Substitutions in a minibinder against a DUF1064 domain-containing protein

The target is a DUF1064 domain-containing protein from Bacillota.

Target sequence: MSAEYEQHRYTLLPKFVYNNSTVRAITYLPDFVGDGFVIECKGFATDSWANREKLFKYYLSLNEPDTKFYLVKNKKQVDELINKLKS

Starting binder sequence: SSGMSNTDIVFEILKYIIMARLAFRGNGNPRLARRLLRQAASLARKLRRRAPDDEEMQELARKLSRQVEYILREIRESEQQ

Structure prediction before any mutation:
């Protein structure tokens, strides 16, 4: 078990070569990494974010299946999340 | 008899930290974010006083305090750019 409670940057797709061209890595720096959970505080819902969110969930499903990802956009969702984490 | 366990205090600190992130990045409100972070820091100090013999809780309180300080630095640096 890892109890980080610090900033942690994830590499969701490492850089690689395709047809002799380097494709850049995709990384993600969450707002909070805790013990068994990751929390992202509201970002605008752009196509780039939507894709990064899917990649991160895929990453977690393969590499950290017991780690839960939470997205919160407002106080109500924060309160609901805190209550869930306490239970 | 008080009603708040040390674990409850940890989750209150976490709540204030997350709310500060939302206030700063979501609403562009650094004054509110700083106020929430000061509350988190105060609770972290309270937690350390309440659990002097619990080394795991002491380390957790220190990590949460470092998160508070890290976010305060981010806010300060963003205002200087």
């Amino acid at each position: 078990m890892s109890a980080e409670y610090e900033q942690h940057r994830y590499t969701l797709l490492p850089k690689f070569v395709y047809n002799n061209s380097t494709v850049r890595a995709i990384t993600y720096l969450p707002d909070f990494v805790g013990d068994g959970f990751v929390i992202e505080c509201k970002g605008f819902a752009t196509d780039s974010w939507a894709n990064r969110e899917k990649l991160f969930k895929y990453y977690l499903s393969l590499n950290e299946p017991d780690t839960k990802f939470y997205l919160v956009k407002n106080k109500k969702q924060v309160d609901e999340l805190i209550n869930k984490l306490k239970s | 008899s008080s009603g708040m366990s040390n674990t409850d205090i940890v989750f209150e600190i976490l709540k204030y930290i997350i709310m500060a992130r939302l206030a700063f990045r979501g609403n562009g409100n650094p004054r509110l974010a700083r106020r929430l972070l000061r509350q988190a820091a105060s609770l972290a100090r309270k937690l350390r006083r309440r659990a002097p013999d619990d080394e795991e809780m002491q380390e957790l309180a220190r990590k949460l305090s470092r998160q508070v300080e890290y976010i305060l630095r981010e806010i300060r640096e963003s205002e200087q750019q």

All structures and outcomes here come from computer prediction, and no binding was measured.

The first design changes binder Lys15 to Arg and Arg21 to Lys, both in helix 1, and is predicted to bind about as well as the starting sequence. Arg15 still rests on target Ile82 and gains a salt bridge to Asp79, though it lies near the like-charged Lys75. Lys21 trades a hydrogen bond to the target's Asp31 backbone for a salt bridge with that residue. Gains and losses may cancel, and the starting sequence remains the parent.

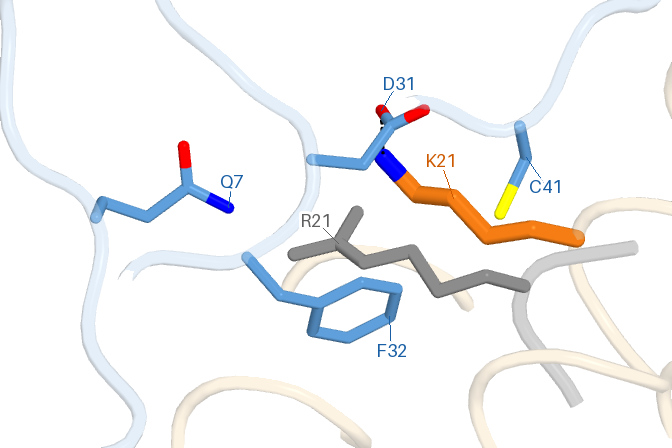
Arg21 to Lys beside target Asp31, Phe32 and Cys41, with the old side chain gray, the new one orange and target residues blue. The close-ups each come from a single predicted structure, whose polar contacts are dashed; the text goes by what most predictions agree on, which may be fewer bonds.

Phe11 to Glu with Ile17 to Val is expected to give a weaker binder. The phenyl ring lies against Leu85 and Lys86 on the target's helix, whereas Glu11 touches Ile82 and Lys86 and leaves Leu85, probably a poor partner for a carboxylate. Val17 still reaches target Phe32, but binder Leu14 no longer does, and binder Asp8 loses its salt bridge to target Lys86.

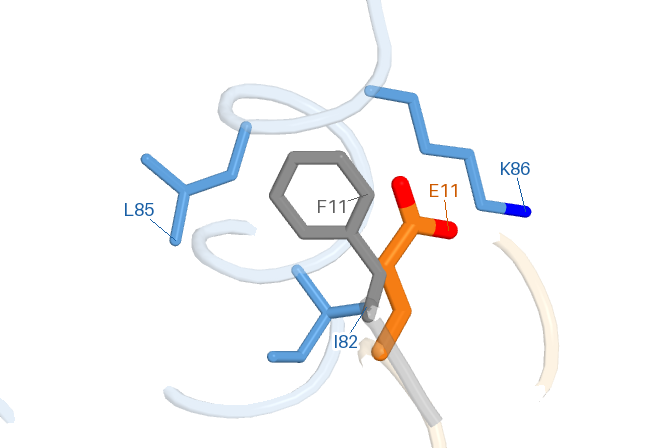
Phe11 to Glu, with target Ile82, Leu85 and Lys86.

Changing Leu22 to Asn and Tyr70 to Pro is predicted to be strongly deleterious, and the binder cannot be placed reliably. In the parent, Leu22 nestles against target Cys41, Val72, Lys73 and Asn74, while Tyr70 in helix 3 leans on target Gln7. A polar amide is a poor stand-in for leucine and proline tends to break helices, so either could be responsible.

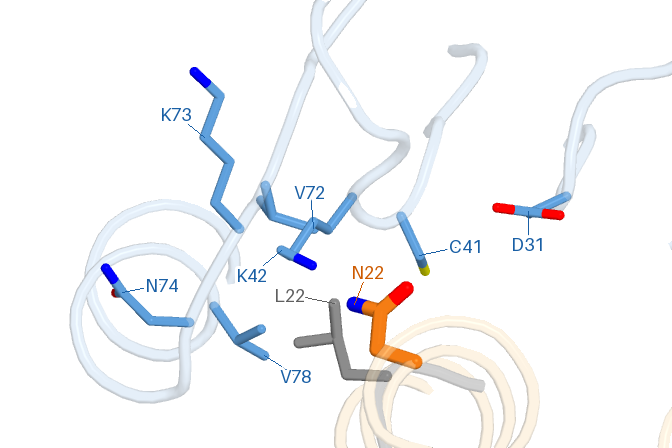
Leu22 to Asn, overlaid on the parent's pose, with target Cys41, Val72, Lys73 and Asn74.

With Arg25 to Tyr and Gln67 to Phe, the design is predicted to bind worse. Arg25 pairs with Asp31 on a target strand, and the uncharged tyrosine only grazes the target's Gly43 and Phe44. Phe67 contacts target Tyr5, Asp31 and Phe32 but cannot make glutamine's hydrogen bond to the Tyr5 backbone. The added aromatic surface apparently does not repay the lost polar interactions.

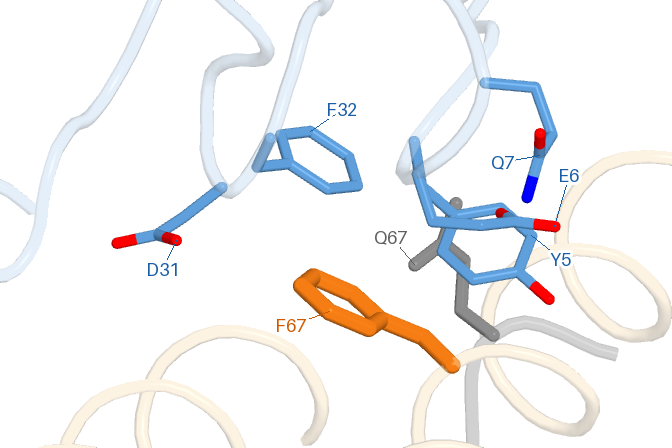
Gln67 to Phe among target Tyr5, Glu6, Asp31 and Phe32.

Lys15 to Arg together with Tyr70 to His is predicted to be beneficial. Arg15 keeps lysine's contact with target Ile82 and adds the salt bridge to Asp79, while His70 stays against target Gln7 and now hydrogen bonds to it. Both seem to add a polar interaction without sacrificing packing, though their separate shares are unknown. This design becomes the parent.

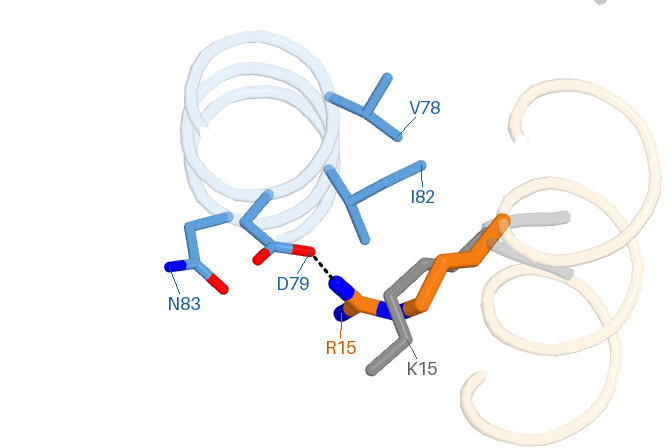
Lys15 to Arg near target Val78, Asp79 and Ile82.

The next design takes Leu14 to Arg and His70 to Trp, and is expected to be a weaker binder. Leu14 sits in a hydrophobic patch where the target's strand residues Phe32, Phe37 and Ile39 meet Ile82 of its helix. Arginine keeps only the phenylalanines and brings a charge into nonpolar surroundings, which is likely costly. Trp70 still touches target Gln7, but without the hydrogen bond.

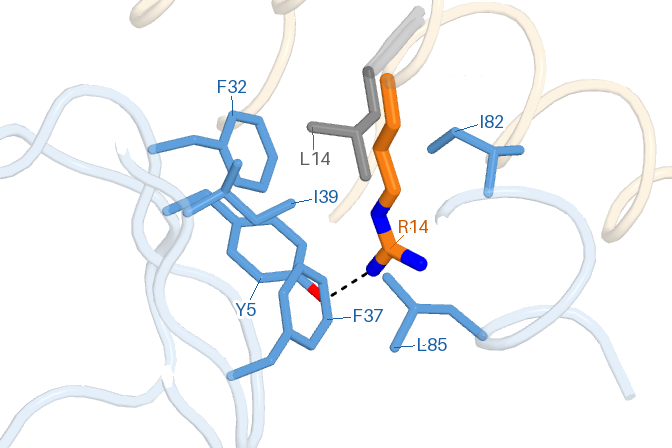
Leu14 to Arg, with target Phe32, Phe37, Ile39 and Ile82.

Binding is predicted to be much worse with Phe11 to Leu and Leu14 to Lys. Lys14 abandons the hydrophobic patch and contacts target Glu4 instead, while Leu11 retains target Lys86 but loses Leu85. Neighboring nonpolar contacts along helix 1 thus disappear together, and the patch again seems inhospitable to a charged side chain.

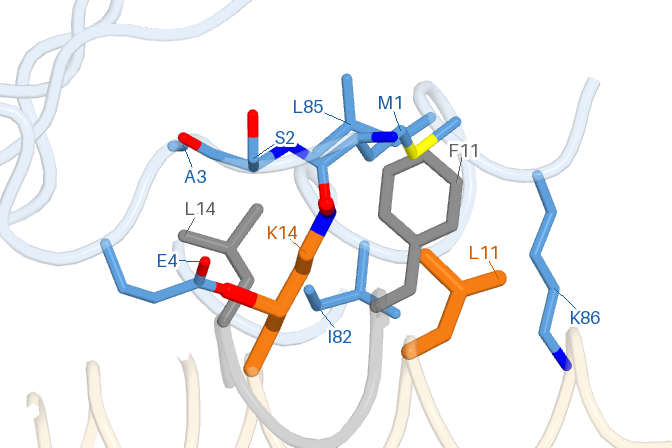
Leu14 to Lys and Phe11 to Leu, with target Glu4, Ile82, Leu85 and Lys86.

Asp8 to Phe combined with Arg25 to His is predicted to be highly deleterious. Phe8 lies against target Lys86 but cannot replace the salt bridge to it. In this parent, Arg25 both pairs with target Asp31 and hydrogen bonds to the Cys41 backbone, whereas the shorter, mostly neutral histidine makes no lasting contact. Losing charge pairs at both ends of the helix 1 binding face plausibly explains the drop.

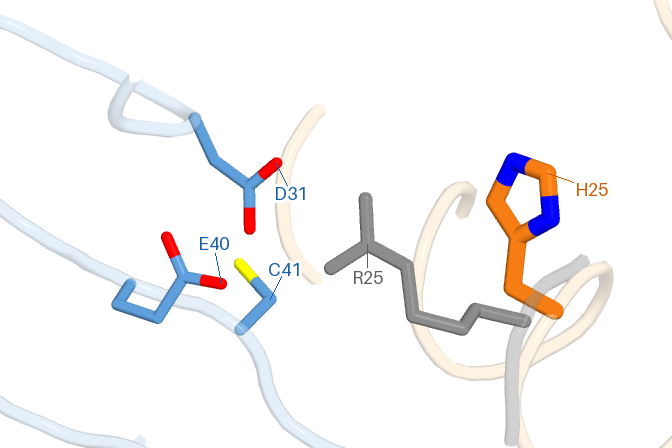
Arg25 to His, with target Asp31, Glu40 and Cys41.

A design carrying Leu14 to Ala and Arg15 to Met is expected to be a far weaker binder, and no dependable complex emerges. Alanine is too short to span the patch leucine covers, and methionine has no charge to offer target Asp79. These are inferences from the parent, since the new contacts cannot be read.

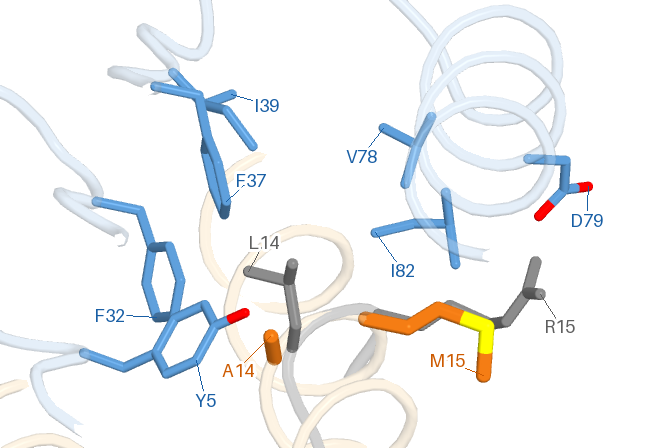
Arg15 to Met and Leu14 to Ala, with target Phe32, Phe37, Ile39, Asp79 and Ile82.

Leu22 to Asn paired with Arg25 to Tyr is predicted to bind much worse, leaving the binder's position uncertain. These residues lie a helical turn apart, and in the parent both engage target Cys41. The pair probably weakens this end of helix 1 by removing leucine's nonpolar surface along with arginine's attraction to target Asp31.

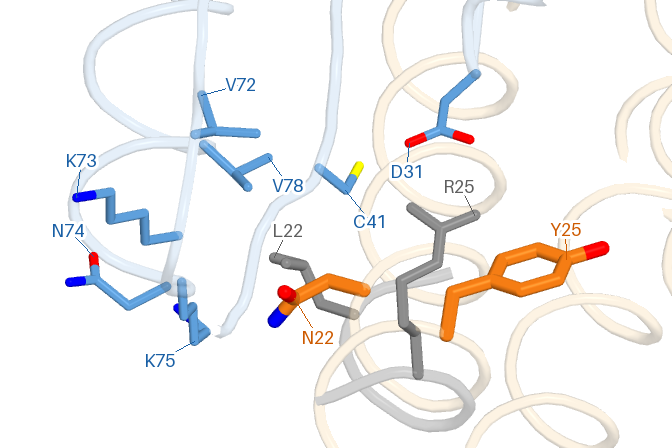
Leu22 to Asn and Arg25 to Tyr, overlaid on the parent's pose, with target Asp31, Cys41, Lys73 and Asn74.

In helix 3, Lys63 to Leu with Gln67 to Met is predicted to be neutral. Lys63 gives up its packing on target Tyr5 and its salt bridge to Glu6, with the leucine touching Ser2 and Ala3 instead. Met67 loses the hydrogen bond to the target's Tyr5 backbone but spreads over Ala3, Glu4, Tyr5 and Phe32. The target's N-terminal loop seems able to accept packing in place of polar contacts. The parent is kept.

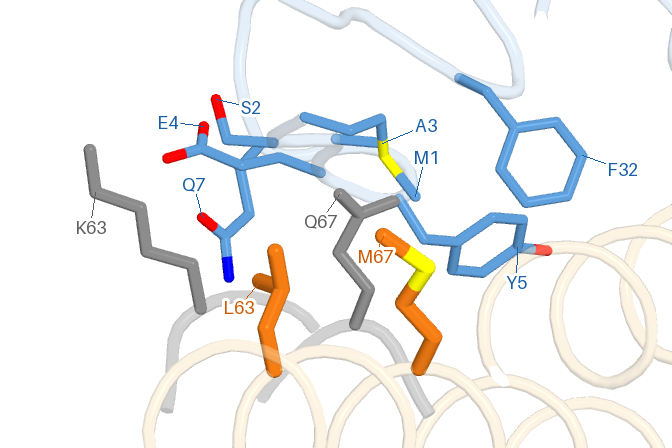
Gln67 to Met and Lys63 to Leu beside target Ser2, Ala3, Glu4, Tyr5 and Phe32.

Substituting Arg15 to Tyr and Leu22 to Val gives a design expected to bind far more weakly. Tyr15 lies on target Val78 and Ile82 but forfeits the Asp79 salt bridge. The shorter Val22 keeps target Lys73 and Asn74 without reaching Cys41, and binder His70 loses its hydrogen bond to target Gln7. Charge at 15 and reach at 22 may both matter.

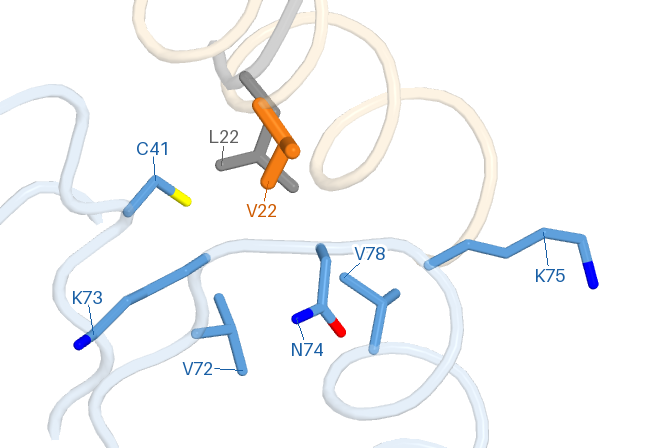
Leu22 to Val, with target Cys41, Val72, Lys73 and Asn74.

Phe11 to Leu and Gln80 to Ala are together predicted to be deleterious. Leu11 touches the same target residues as phenylalanine, Leu85 and Lys86, and binder position 80, near the end of helix 3, stays clear of the target either way. Leucine may cover the site less fully, but the contacts do not explain the loss.

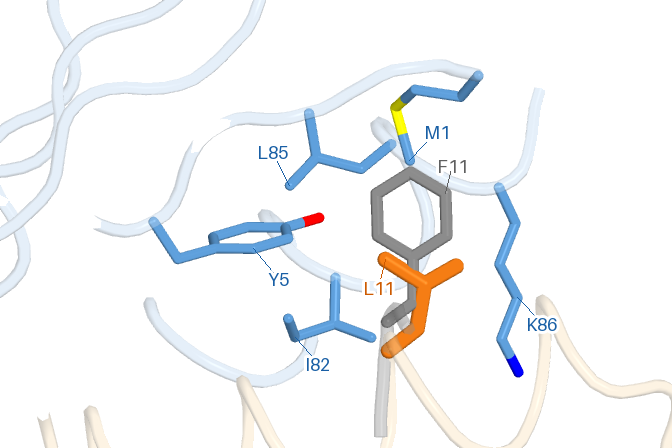
Phe11 to Leu beside target Ile82, Leu85 and Lys86.

The design with Leu14 to Ala and Leu22 to Tyr is predicted to bind worse. Ala14 retains only Phe32 of the target's patch. Tyr22 keeps leucine's partners, extends to target Lys75 and Val78, and hydrogen bonds to the Asn74 backbone. The binder shifts, bringing its Val10 and Phe11 onto target Phe37, while its Arg21 leaves target Cys41 and its His70 loses the hydrogen bond. The extra contacts at 22 apparently cannot offset a smaller residue at 14 and the altered fit.

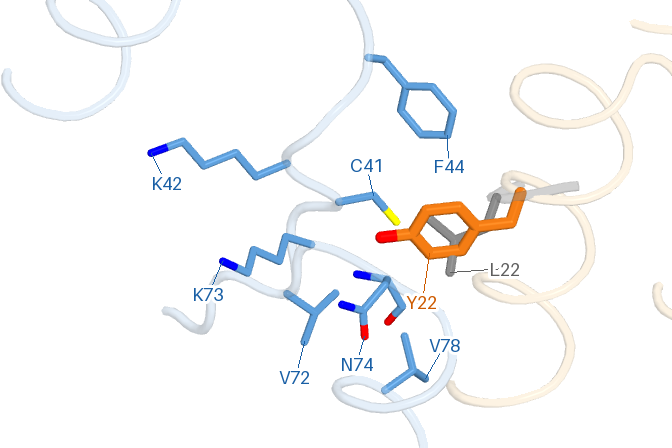
Leu22 to Tyr among target Cys41, Lys73, Asn74 and Val78.

Leu14 to Ile with Arg21 to Gln is expected to make a much weaker binder, for which no trustworthy binding mode is found. The parent's Arg21 holds target Asp31 through both a salt bridge and a backbone hydrogen bond. Glutamine removes the charge that lysine preserved in the first design, making it a likelier cause than the conservative isoleucine.

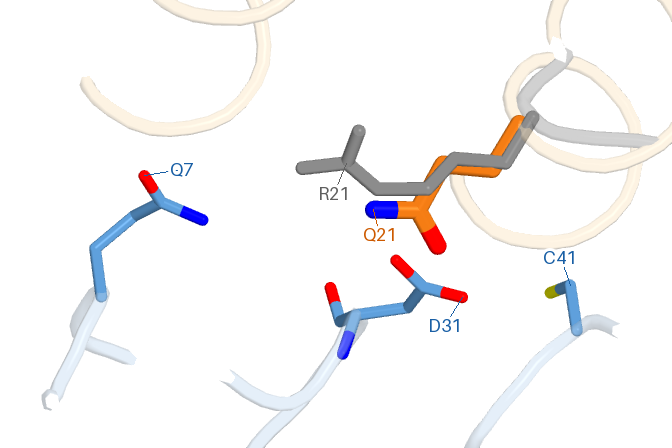
Arg21 to Gln, overlaid on the parent's pose, with target Gln7, Asp31 and Cys41.

Leu14 to Ile with Gly26 to Ala is predicted to bind better. Ile14 contacts target Phe32 and Ile82 but not Phe37 or Ile39, Ala26 has no persistent target contact, and binder Leu64 gains packing on target Tyr5. These contacts hardly explain the gain, though alanine may stabilize helix 1 better than glycine does. Since isoleucine is accommodated here, the preceding loss points more firmly to Gln21. This design becomes the parent.

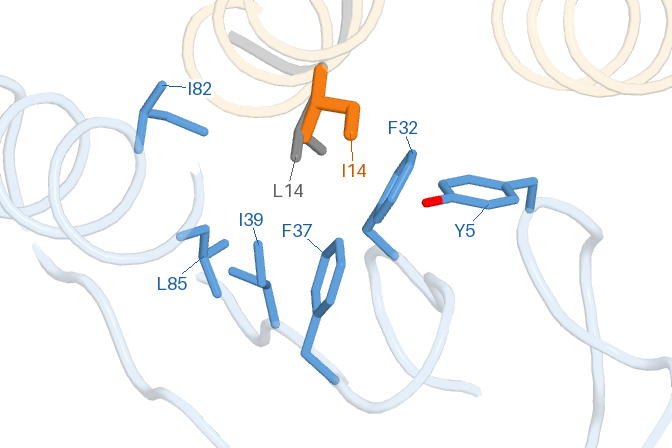
Leu14 to Ile, with target Phe32, Phe37, Ile39 and Ile82.

Changing Ala26 to Val and Lys63 to Glu is predicted to be strongly deleterious. Val26 merely brushes target Lys42 and Gly43. Glu63 hydrogen bonds to target His8 instead of lying on Tyr5 and Glu6, while binder Leu60 and Leu64 come off Tyr5 and binder Gln67 comes off Glu6. As leucine was tolerated at 63, repulsion between the new carboxylate and the target's acidic loop is a plausible cause.

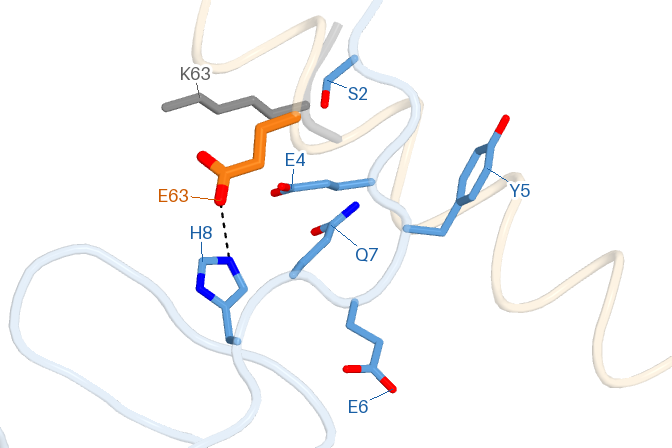
Lys63 to Glu near target Glu4, Tyr5, Glu6 and His8.

Phe11 to Met alongside Ala26 to Val leaves predicted binding essentially unchanged, so the parent stays. Flexible, nonpolar Met11 covers target Leu85 and Lys86 and also reaches Ile82, while Val26 only skims the target. Binder Asp8 loses its salt bridge and binder Leu64 leaves target Tyr5, with no evident net cost. The tolerance of Val26 here suggests that Glu63 caused most of the previous loss.

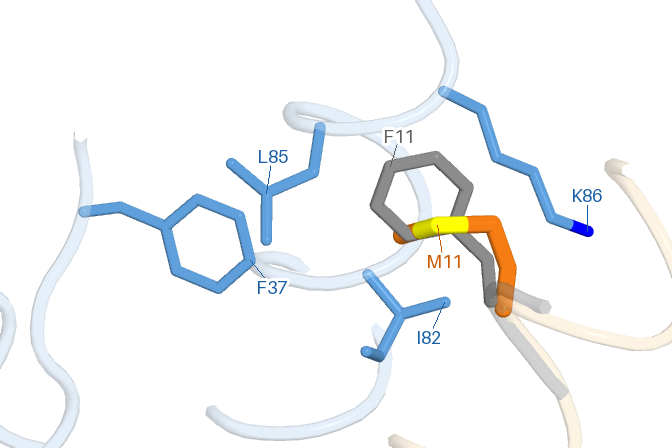
Phe11 to Met, with target Phe37, Ile82, Leu85 and Lys86.

With Ile17 to Val and Ile18 to Met, the design is expected to be a far weaker binder. Val17 stays on target Phe32, and Met18 adds target Cys41 and Ile82 to isoleucine's partners Phe32, Ile39 and Val78. However, binder Arg21 loses its hydrogen bond to the target's Asp31 backbone, which binder Gln67 takes up while leaving Glu6, and binder Leu64 comes off target Phe32. Reshaping this central cluster seems to unsettle its neighbors, despite methionine's wider reach.

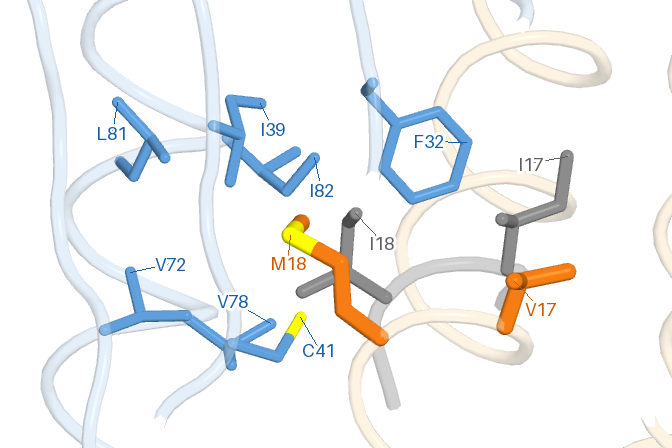
Ile18 to Met and Ile17 to Val, with target Phe32, Ile39, Cys41, Val78 and Ile82.

The best design overall carries Leu14 to Ile, Lys15 to Arg, Gly26 to Ala and Tyr70 to His. It is predicted to bind much better than the starting sequence, with a confidently modelled interface.

Final binder sequence: SSGMSNTDIVFEIIRYIIMARLAFRANGNPRLARRLLRQAASLARKLRRRAPDDEEMQELARKLSRQVEHILREIRESEQQ

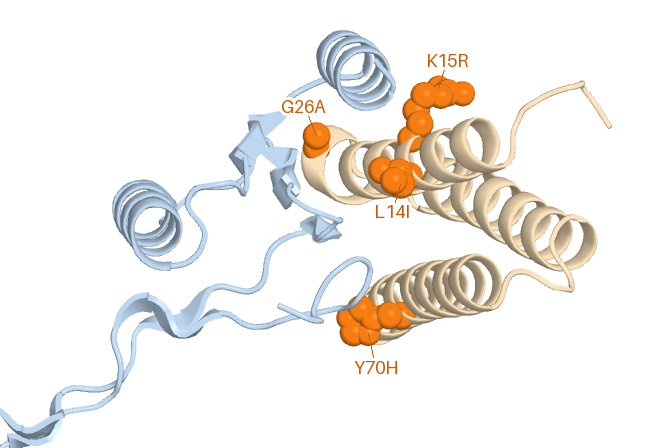
The final complex, with the target pale blue, the binder pale orange and side chains that differ from the start as orange spheres.

The predictions favor a nonpolar stripe along binder helix 1, laid across the target's strands and helix. They favor Phe or Met at 11 against target Leu85 and Lys86, Ile or Leu at 14, and Ile at 17 and 18 around target Phe32. Binder Met19, never varied, covers target Lys75 and Val78, and leucine is favored at 22 against target Cys41, Lys73 and Asn74.

Around that stripe, the predictions favor positive charges facing the target's aspartates: Arg15 for Asp79, and Arg or Lys at 21 with Arg25 for Asp31. The salt bridge from binder Asp8 to target Lys86 looks less essential. Ala26 may help through helix stability. Helix 3 should keep its Leu60 and Leu64 against target Tyr5, accepts Leu63 with Met67, and is best served by His70 beside target Gln7.

Since substitutions came in pairs, individual blame is tentative, but the predictions argue against charge at 11 or 14, alanine at 14, shorter side chains at 17 or 22, and neutral replacements for the arginines at 15, 21 and 25. They also disfavor methionine at 18, an acid at 63 and proline in helix 3.